Client: The target is a lipocalin-like domain-containing protein from Siphonobacter.

Target sequence: MKKSLMLLALSAAFIFGCKKDDDNTNDGGTNNTKAALIKTWQSQSVVAYDVNSVIKQLPIYARGGSANLYDFGSFSVTFKSDGTFQRNDLDGANTTGTWALASDNKTITMTSTSGAVLKYSAESVTDKTATFKYILNVKNPTGIDAQIIDKAKSLGSPVQDGAYLNLVVTPK

Starting minibinder sequence: NEKEEEEKALFNLLIPILLIIAKKYPEFTEDVKKIKKKIKKSKDPKEEMKEIVKELIKKFKDDEDIRKLLESFLKIVQ

Predicted starting complex, target first:
């Protein structure tokens, strides 16, 4: 069985850095993810997945690119240490409210001041980049969901239940 | 049928890709028209789209953004 030597080298570096925590608790890991999220994120790239039975994976946006199918350049989200968030959506809406990271260190729940709920799955988070998985609300689309679904429909590409975006984000 | 629905979905995705190219390279606008006609007349539209995209990847090999978009389409059509 061949093993990846590159993974071992990276693992050693991360393990060494994390061992400065003195009491061997999981709080350092939780604190690491939540602390890393506390910043303003802007879109770097967006890839759509499982759009329909034909389109399983489709690059949508790359920041600074000249061949984007849809412009995510105005998207941003800020997570604050006081438990509040601010999000700039593609429709120009600025949404504010409260956010929480679940105990799984992956599920980010944003509850707007109007009570609307939006969730990301934090597939990866570092100080320099994160990947948020966002499942489109196809059945009752509003805001960014509606814009994306309407654009795809105008291009003859219906969007099925379970379609999602991977948003790669960087600090603004 | 499923083959016909797939061909329609691929064609509908290809058109906006071609228009992105034409926006960046306006001389490509006439090529978009010719490509659309060629695909509609083809006995095997999926294979025709695949071959056209392979040719376009070669034509735009020095434009990384366009090439990568076309390569993504080729991955879908295979």
């Amino acid at each position: 069985m061949k093993k990846s030597l590159m993974l071992l080298a990276l693992s050693a570096a991360f393990i060494f850095g994390c061992k400065k925590d003195d009491d061997n608790t999981n709080d350092g890991g939780t604190n690491n993810t939540k602390a890393a999220l506390i910043k303003t994120w802007q879109s770097q790239s967006v890839v759509a997945y499982d759009v329909n039975s034909v389109i399983k994976q489709l690059p949508i946006y790359a920041r600074g690119g000249s061949a984007n199918l849809y412009d995510f350049g105005s998207f941003s989200v800020t997570f604050k240490s006081d438990g509040t968030f601010q999000r700039n959506d593609l429709d120009g809406a600025n949404t504010t409210g409260t956010w929480a990271l679940a105990s799984d260190n992956k599920t980010i729940t944003m509850t707007s001041t109007s009570g609307a709920v939006l969730k990301y799955s934090a597939e990866s988070v570092t100080d320099k980049t994160a990947t948020f998985k966002y499942i489109l609300n196809v059945k009752n689309p509003t805001g960014i969901d509606a814009q994306i679904i309407d654009k795809a429909k105008s291009l003859g590409s219906p969007v099925q239940d379970g379609a999602y975006l991977n948003l790669v984000v960087t600090p603004k | 049928n499923e083959k016909e629905e797939e061909e329609k979905a691929l064609f509908n995705l290809l058109i906006p890709i071609l228009l992105i190219i034409a926006k960046k390279y306006p001389e490509f606008t006439e090529d978009v028209k010719k490509i659309k006609k060629k695909i509609k007349k083809s006995k095997d539209p999926k294979e025709e789209m695949k071959e056209i995209v392979k040719e376009l990847i070669k034509k735009f090999k020095d434009d990384e953004d366009i090439r990568k978009l076309l390569e993504s389409f080729l991955k879908i059509v295979q």

Consultant: The structures and the changes in binding discussed here are all computed predictions, not measurements.

Client: What happens with A9->V, P16->F and K68->F in the binder?

Consultant: This variant is predicted to bind better and becomes the best design so far. V9 keeps alanine's contact with target V54 and adds I55. F16 reaches target L69 and K151 as well as L155, which proline already touches. F68 rests on target P59, where lysine has no steady partner. Covering more nonpolar surface probably helps, though no single replacement can take the credit.

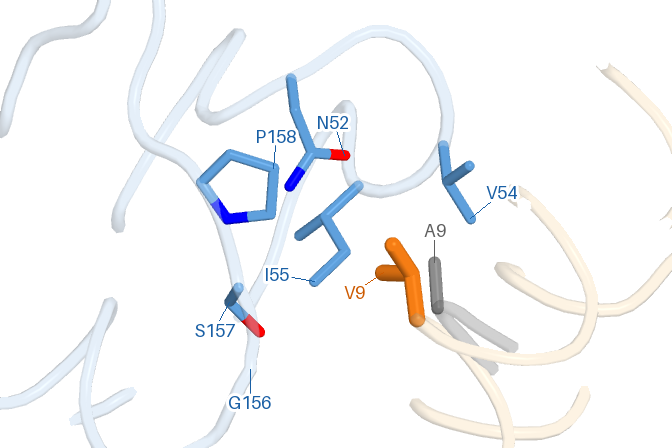
Binder A9->V beside target V54, I55 and P158, with the old side chain gray, the new one orange and target residues blue. Here and below, any dashes link polar atoms that lie close in one sampled model; the description keeps to bonds found in a majority of the models.

Client: Building on that, what about E6->F, N12->F, I20->T and D65->E?

Consultant: Predicted binding is far worse, and the binder has no reliable placement. Beforehand, E6 touches target V54, N12 touches target G156, I20 lies against target A67 and L69, and D65 hydrogen-bonds to target S66. Any of these could be disturbed.

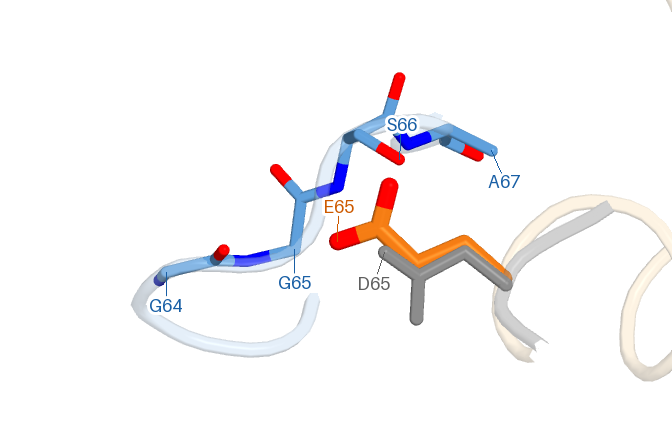
Binder D65->E near target G65, S66 and A67, with the variant overlaid on the earlier pose.

Client: And L13->F, D65->Q, F68->E and I76->F?

Consultant: They are predicted to destabilize the complex severely, leaving its arrangement uncertain. Binder L13 and I76 share target I55 and L58, where two phenylalanines may be too bulky. The variant also swaps the ring on target P59 for a charge and alters the partner of target S66, so the cause is unresolved.

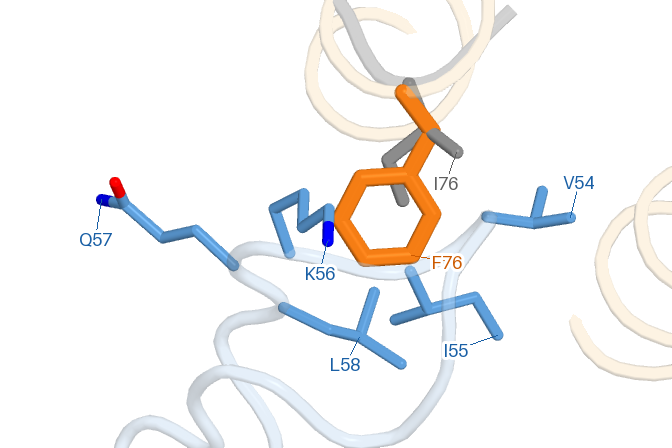
Binder I76->F near target V54, I55 and L58, with the variant overlaid on the earlier pose.

Client: How do L10->Q, F16->W and I76->D fare?

Consultant: This variant is predicted to bind far worse. Q10 only grazes target V54, which leucine covers. D76 hydrogen-bonds to the target backbone at K56 and Q57 but gives up V54 and L58, and binder L13 loses target L58 too. W16 adds target Y70. The new contacts apparently cannot repay the lost hydrophobic packing.

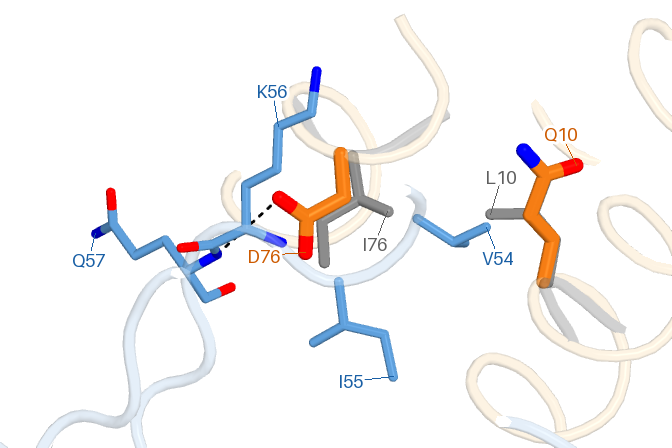
Binder I76->D and L10->Q near target V54, I55, K56 and Q57, with the old binder overlaid on the new pose.

Client: What about I17->M, I20->V, I66->V and I76->V?

Consultant: Together they are predicted to stabilize the complex, giving a new best design so far. M17 settles against target L69, which isoleucine only brushes. V20 keeps target A67 but releases L69, while V76 keeps target V54 and I55 but releases L58. Position 66 stays marginal, and binder V9 gains target P158. The shorter side chains and flexible methionine may let the helices seat more comfortably, but their effects cannot be separated.

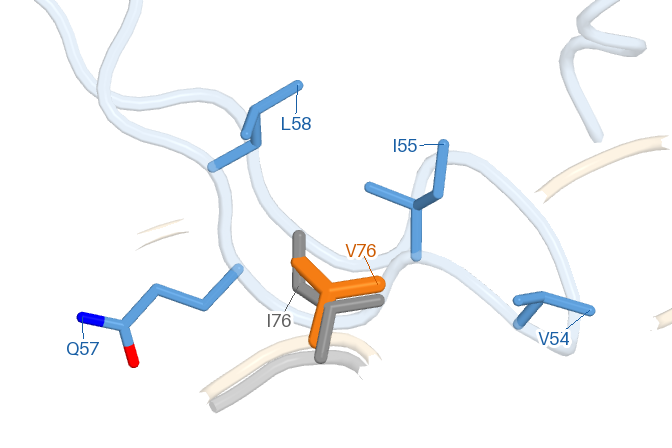
Binder I76->V near target V54, I55 and L58, with the old binder overlaid on the new pose.

Client: With those carried forward, what do V9->I, M17->S, K54->D and L56->V do?

Consultant: Predicted binding is about the same, so they are not kept. I9 touches target V54, I55 and P158 just as valine does, and binder positions 54 and 56 have no steady target contact either way. S17 nearly loses target L69, suggesting that methionine's contact is not essential.

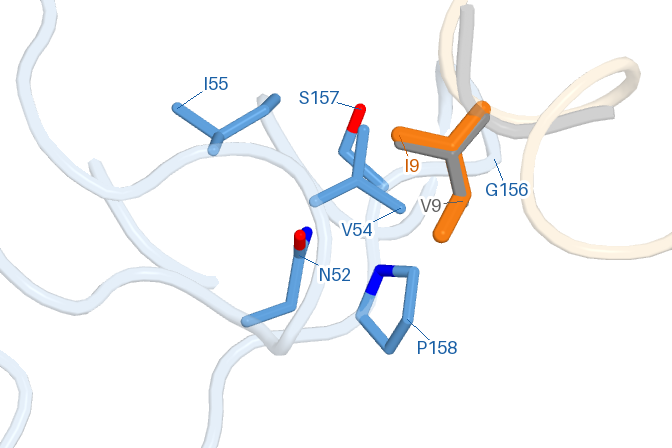
Binder V9->I beside target V54, I55 and P158.

Client: Suppose the replacements are L13->V, V20->F, K24->L and V76->Y.

Consultant: The variant is predicted to bind far worse, with no trustworthy bound structure. Shortening L13 may uncover target I55 and L58, and leucine cannot make K24's hydrogen bond to target S66. The rings at 20 and 76 might also crowd sites where valines fit.

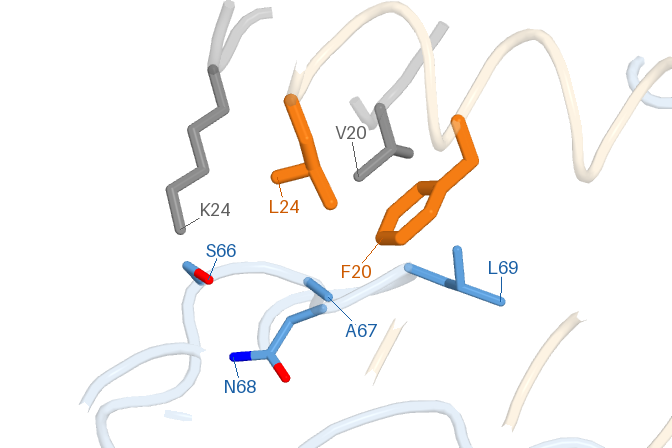
Binder V20->F and K24->L beside target S66, A67, N68 and L69.

Client: What comes of T29->K, E64->P and F68->Y?

Consultant: There is little predicted change, and the best design so far stands. Y68 retains target P59 while trading M6 for L7, so either ring seems acceptable. Position 29 stays off the interface, and P64 loses only glutamate's glancing contact with target S4 and L7.

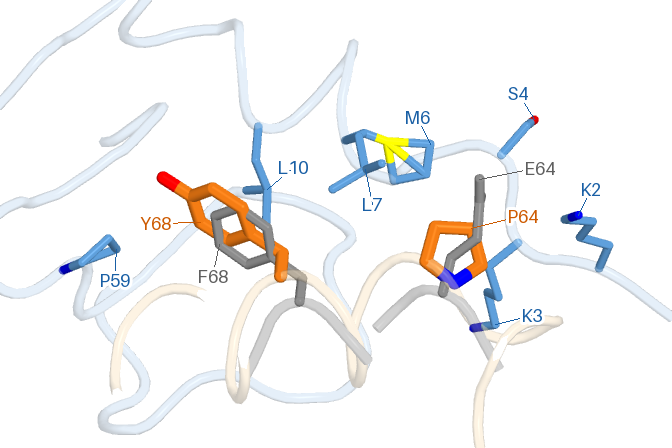
Binder F68->Y and E64->P near target S4, M6, L7 and P59.

Client: And F16->V, V20->H, K24->L and V76->I?

Consultant: These are predicted to destabilize the complex. V16 keeps target L155 but loses L69 and K151, and binder M17 also loses target L69. L24 touches target S66 and A67 without lysine's hydrogen bond, while I76 keeps valine's partners. H20 forms hydrogen bonds to the target backbone at N68 and L69, seemingly too little compensation.

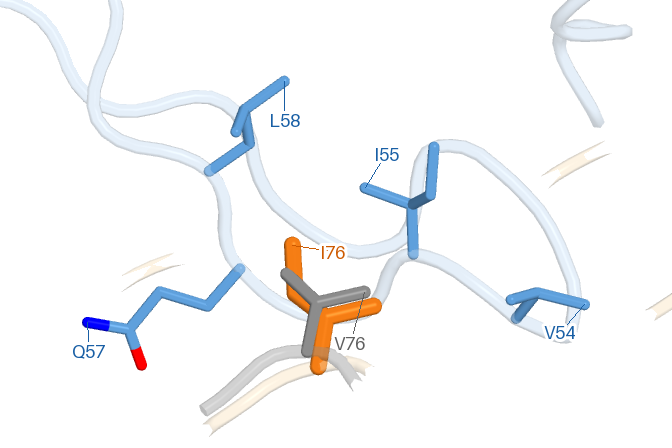
Binder V76->I beside target V54, I55 and L58.

Client: How about V9->W, F68->M and V76->I?

Consultant: That variant is predicted to bind worse. W9 gains target N52 but loses I55, M68 lacks the ring's contacts with target M6 and P59, and I76 holds target I55 without V54. The larger residues at 9 and 76 thus bring no better coverage, and the lost packing plausibly explains the decline.

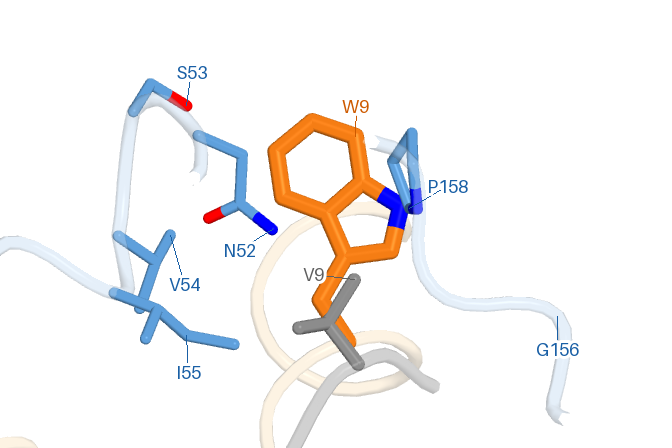
Binder V9->W beside target N52, V54, I55 and P158.

Client: What is the effect of F16->M, V32->I and D62->N?

Consultant: Predicted stability is essentially unchanged, and the variant is set aside. M16 loses target K151 but keeps L69 and L155, suggesting that spanning those two leucines matters more than having a ring. Binder positions 32 and 62 have no steady target partner before or after.

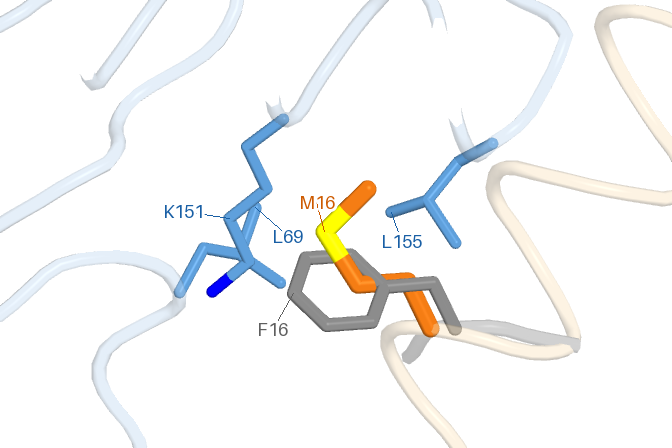
Binder F16->M beside target L69, K151 and L155.

Client: What about E6->W, V20->L and D65->H?

Consultant: A large destabilization is predicted, and no dependable pose emerges. E6 otherwise touches target V54, while V20 and D65 meet the target loop from G65 to A67. Larger residues may fit that loop poorly, but tryptophan could also contribute.

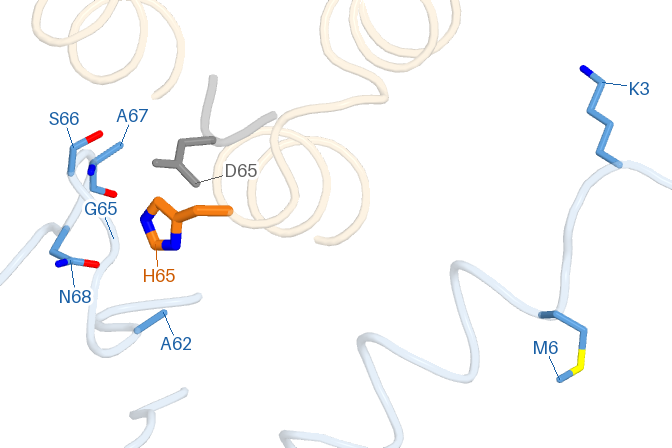
Binder D65->H near target G65, S66 and A67.

Client: And E6->A, V9->I, E64->P and V77->I?

Consultant: The variant is predicted to bind about equally well, so nothing carries forward. A6 mostly withdraws from target V54, hinting that glutamate contributes little there. I9 preserves valine's contacts, and neither P64 nor I77 steadily engages the target.

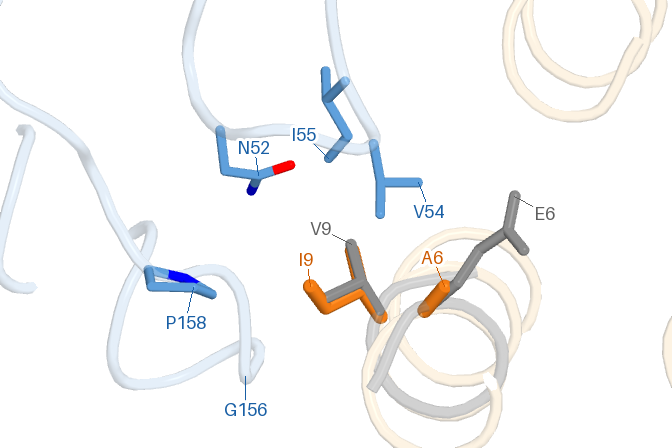
Binder V9->I and E6->A beside target V54, I55 and P158.

Client: How does the binder respond to E6->D, E64->D, L69->Y and S72->A?

Consultant: Predicted binding hardly moves, and the best design so far remains. Binder L69 touches only the target's own L69, whereas tyrosine also reaches target P59, I60, A67 and N68, with hydrogen bonds to N68 and the Y61 backbone. A72 sits more firmly on target P59, D6 keeps target V54, and D64 has no steady partner. The contacts do not explain the lack of gain.

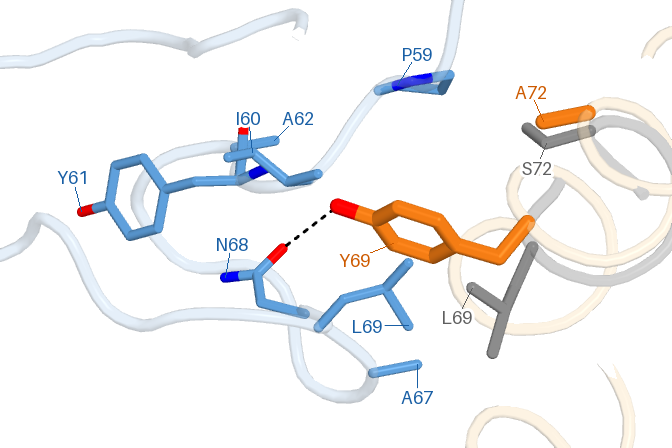
Binder L69->Y and S72->A beside target P59, Y61, N68 and L69.

Client: What if V9->I, F16->M, E64->P and V77->I come together?

Consultant: The combination is predicted to be roughly neutral and is not adopted. I9 adds target N52, while M16 again drops target K151 but spans L69 and L155. P64 and I77 make no lasting target contact. This agrees with the earlier variants containing these replacements.

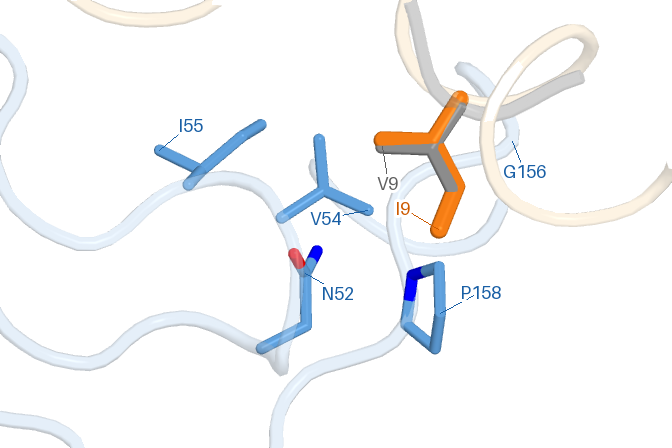
Binder V9->I beside target N52, V54, I55 and P158.

Client: And L13->K, F68->L and L69->Y?

Consultant: This variant is predicted to bind far worse and cannot be placed with confidence. Lysine puts a charge where L13 meets the nonpolar target I55 and L58, and L68 removes the ring from target M6 and P59. Since binder Y69 is tolerated in another variant, those two are the likelier causes.

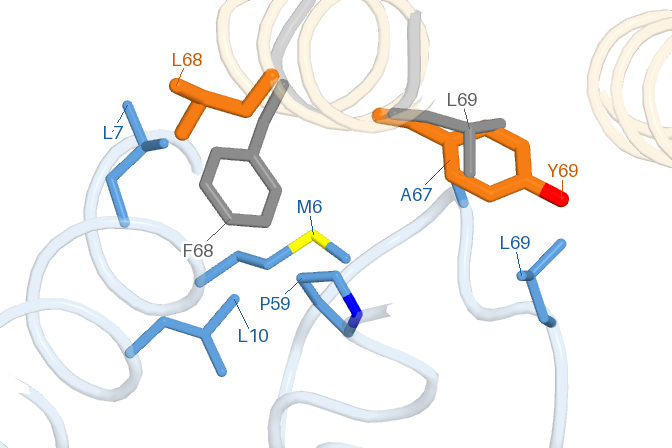
Binder L69->Y and F68->L near target M6, P59 and L69, with the variant overlaid on the earlier pose.

Client: What do L10->F, E64->R, D65->E and V76->M give?

Consultant: They are predicted to destabilize the complex greatly. F10 still touches target V54, E65 still hydrogen-bonds to target S66, and R64 has no steady partner. M76 loses target V54, and binder V9 loses target P158. These modest changes do not fully account for so large a drop.

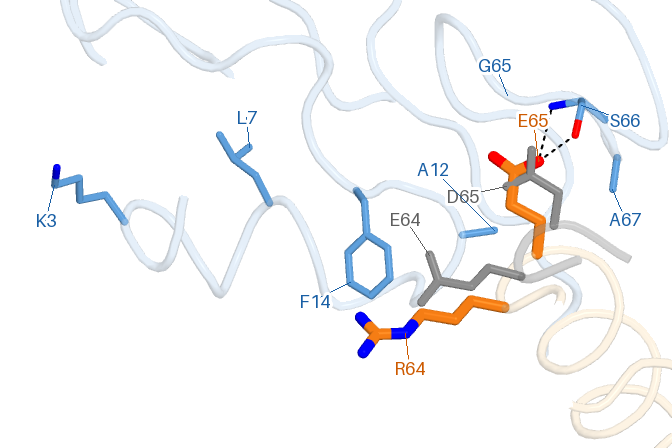
Binder D65->E and E64->R near target L7, G65, S66 and A67.

Client: How about L13->F, D62->W and F68->R?

Consultant: Far worse binding is predicted. R68 gives up target M6 and P59, and position 62 remains out of steady contact. F13 retains target I55 and L58, but binder V9 and M17 lose target P158 and L69, respectively. The larger ring may shift the first helix, although its effect cannot be separated from the others.

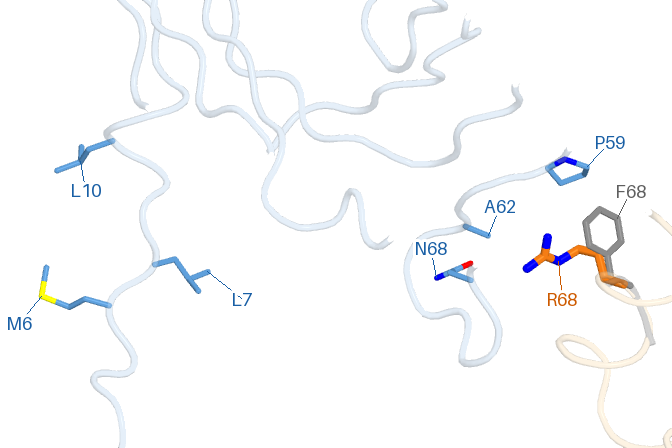
Binder F68->R near target M6, L7 and P59.

Client: Which design is best overall?

Consultant: The one carrying A9->V, P16->F, I17->M, I20->V, I66->V, K68->F and I76->V. It is predicted to bind far better than the start, with a confidently modelled interface.

Final sequence: NEKEEEEKVLFNLLIFMLLVIAKKYPEFTEDVKKIKKKIKKSKDPKEEMKEIVKELIKKFKDDEDVRFLLESFLKVVQ

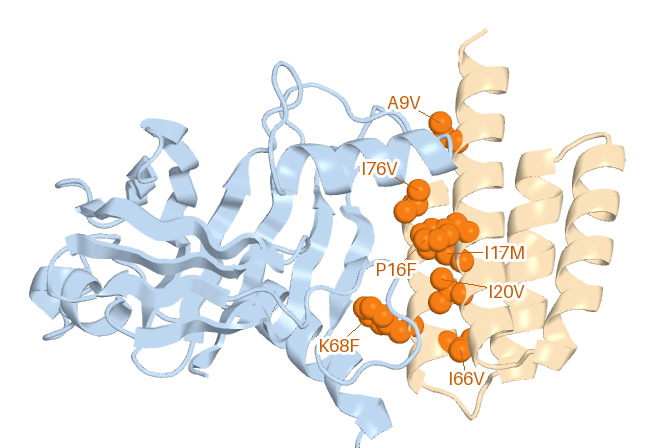
The whole final complex, with the target pale blue, the binder pale orange and side chains that differ from the start as orange spheres.

Client: So what does this target want from a binder?

Consultant: The predictions favor a closely fitted hydrophobic face on the binder's first and fourth helices. Because replacements always come in groups, each positional preference is an inference.

Target V54, I55 and L58 suit aliphatic binder residues: valine or isoleucine at 9, leucine at 10 and 13, and a compact valine at 76. Binder position 16 favors phenylalanine or methionine, long enough to span target L69 and L155, and position 68 favors phenylalanine or tyrosine against target P59. At the target loop from G65 to A67, the predictions favor binder V20 for packing, with K24 and D65 hydrogen-bonding to target S66. Binder positions 6, 17 and 64 appear more forgiving.

The predictions argue against replacing binder L13 or D65, since every variant that does so fares far worse. They also disfavor losing the ring at 68, or putting bulky or polar residues at 20 and 76. Extra hydrogen bonds do not appear to make up for lost hydrophobic packing.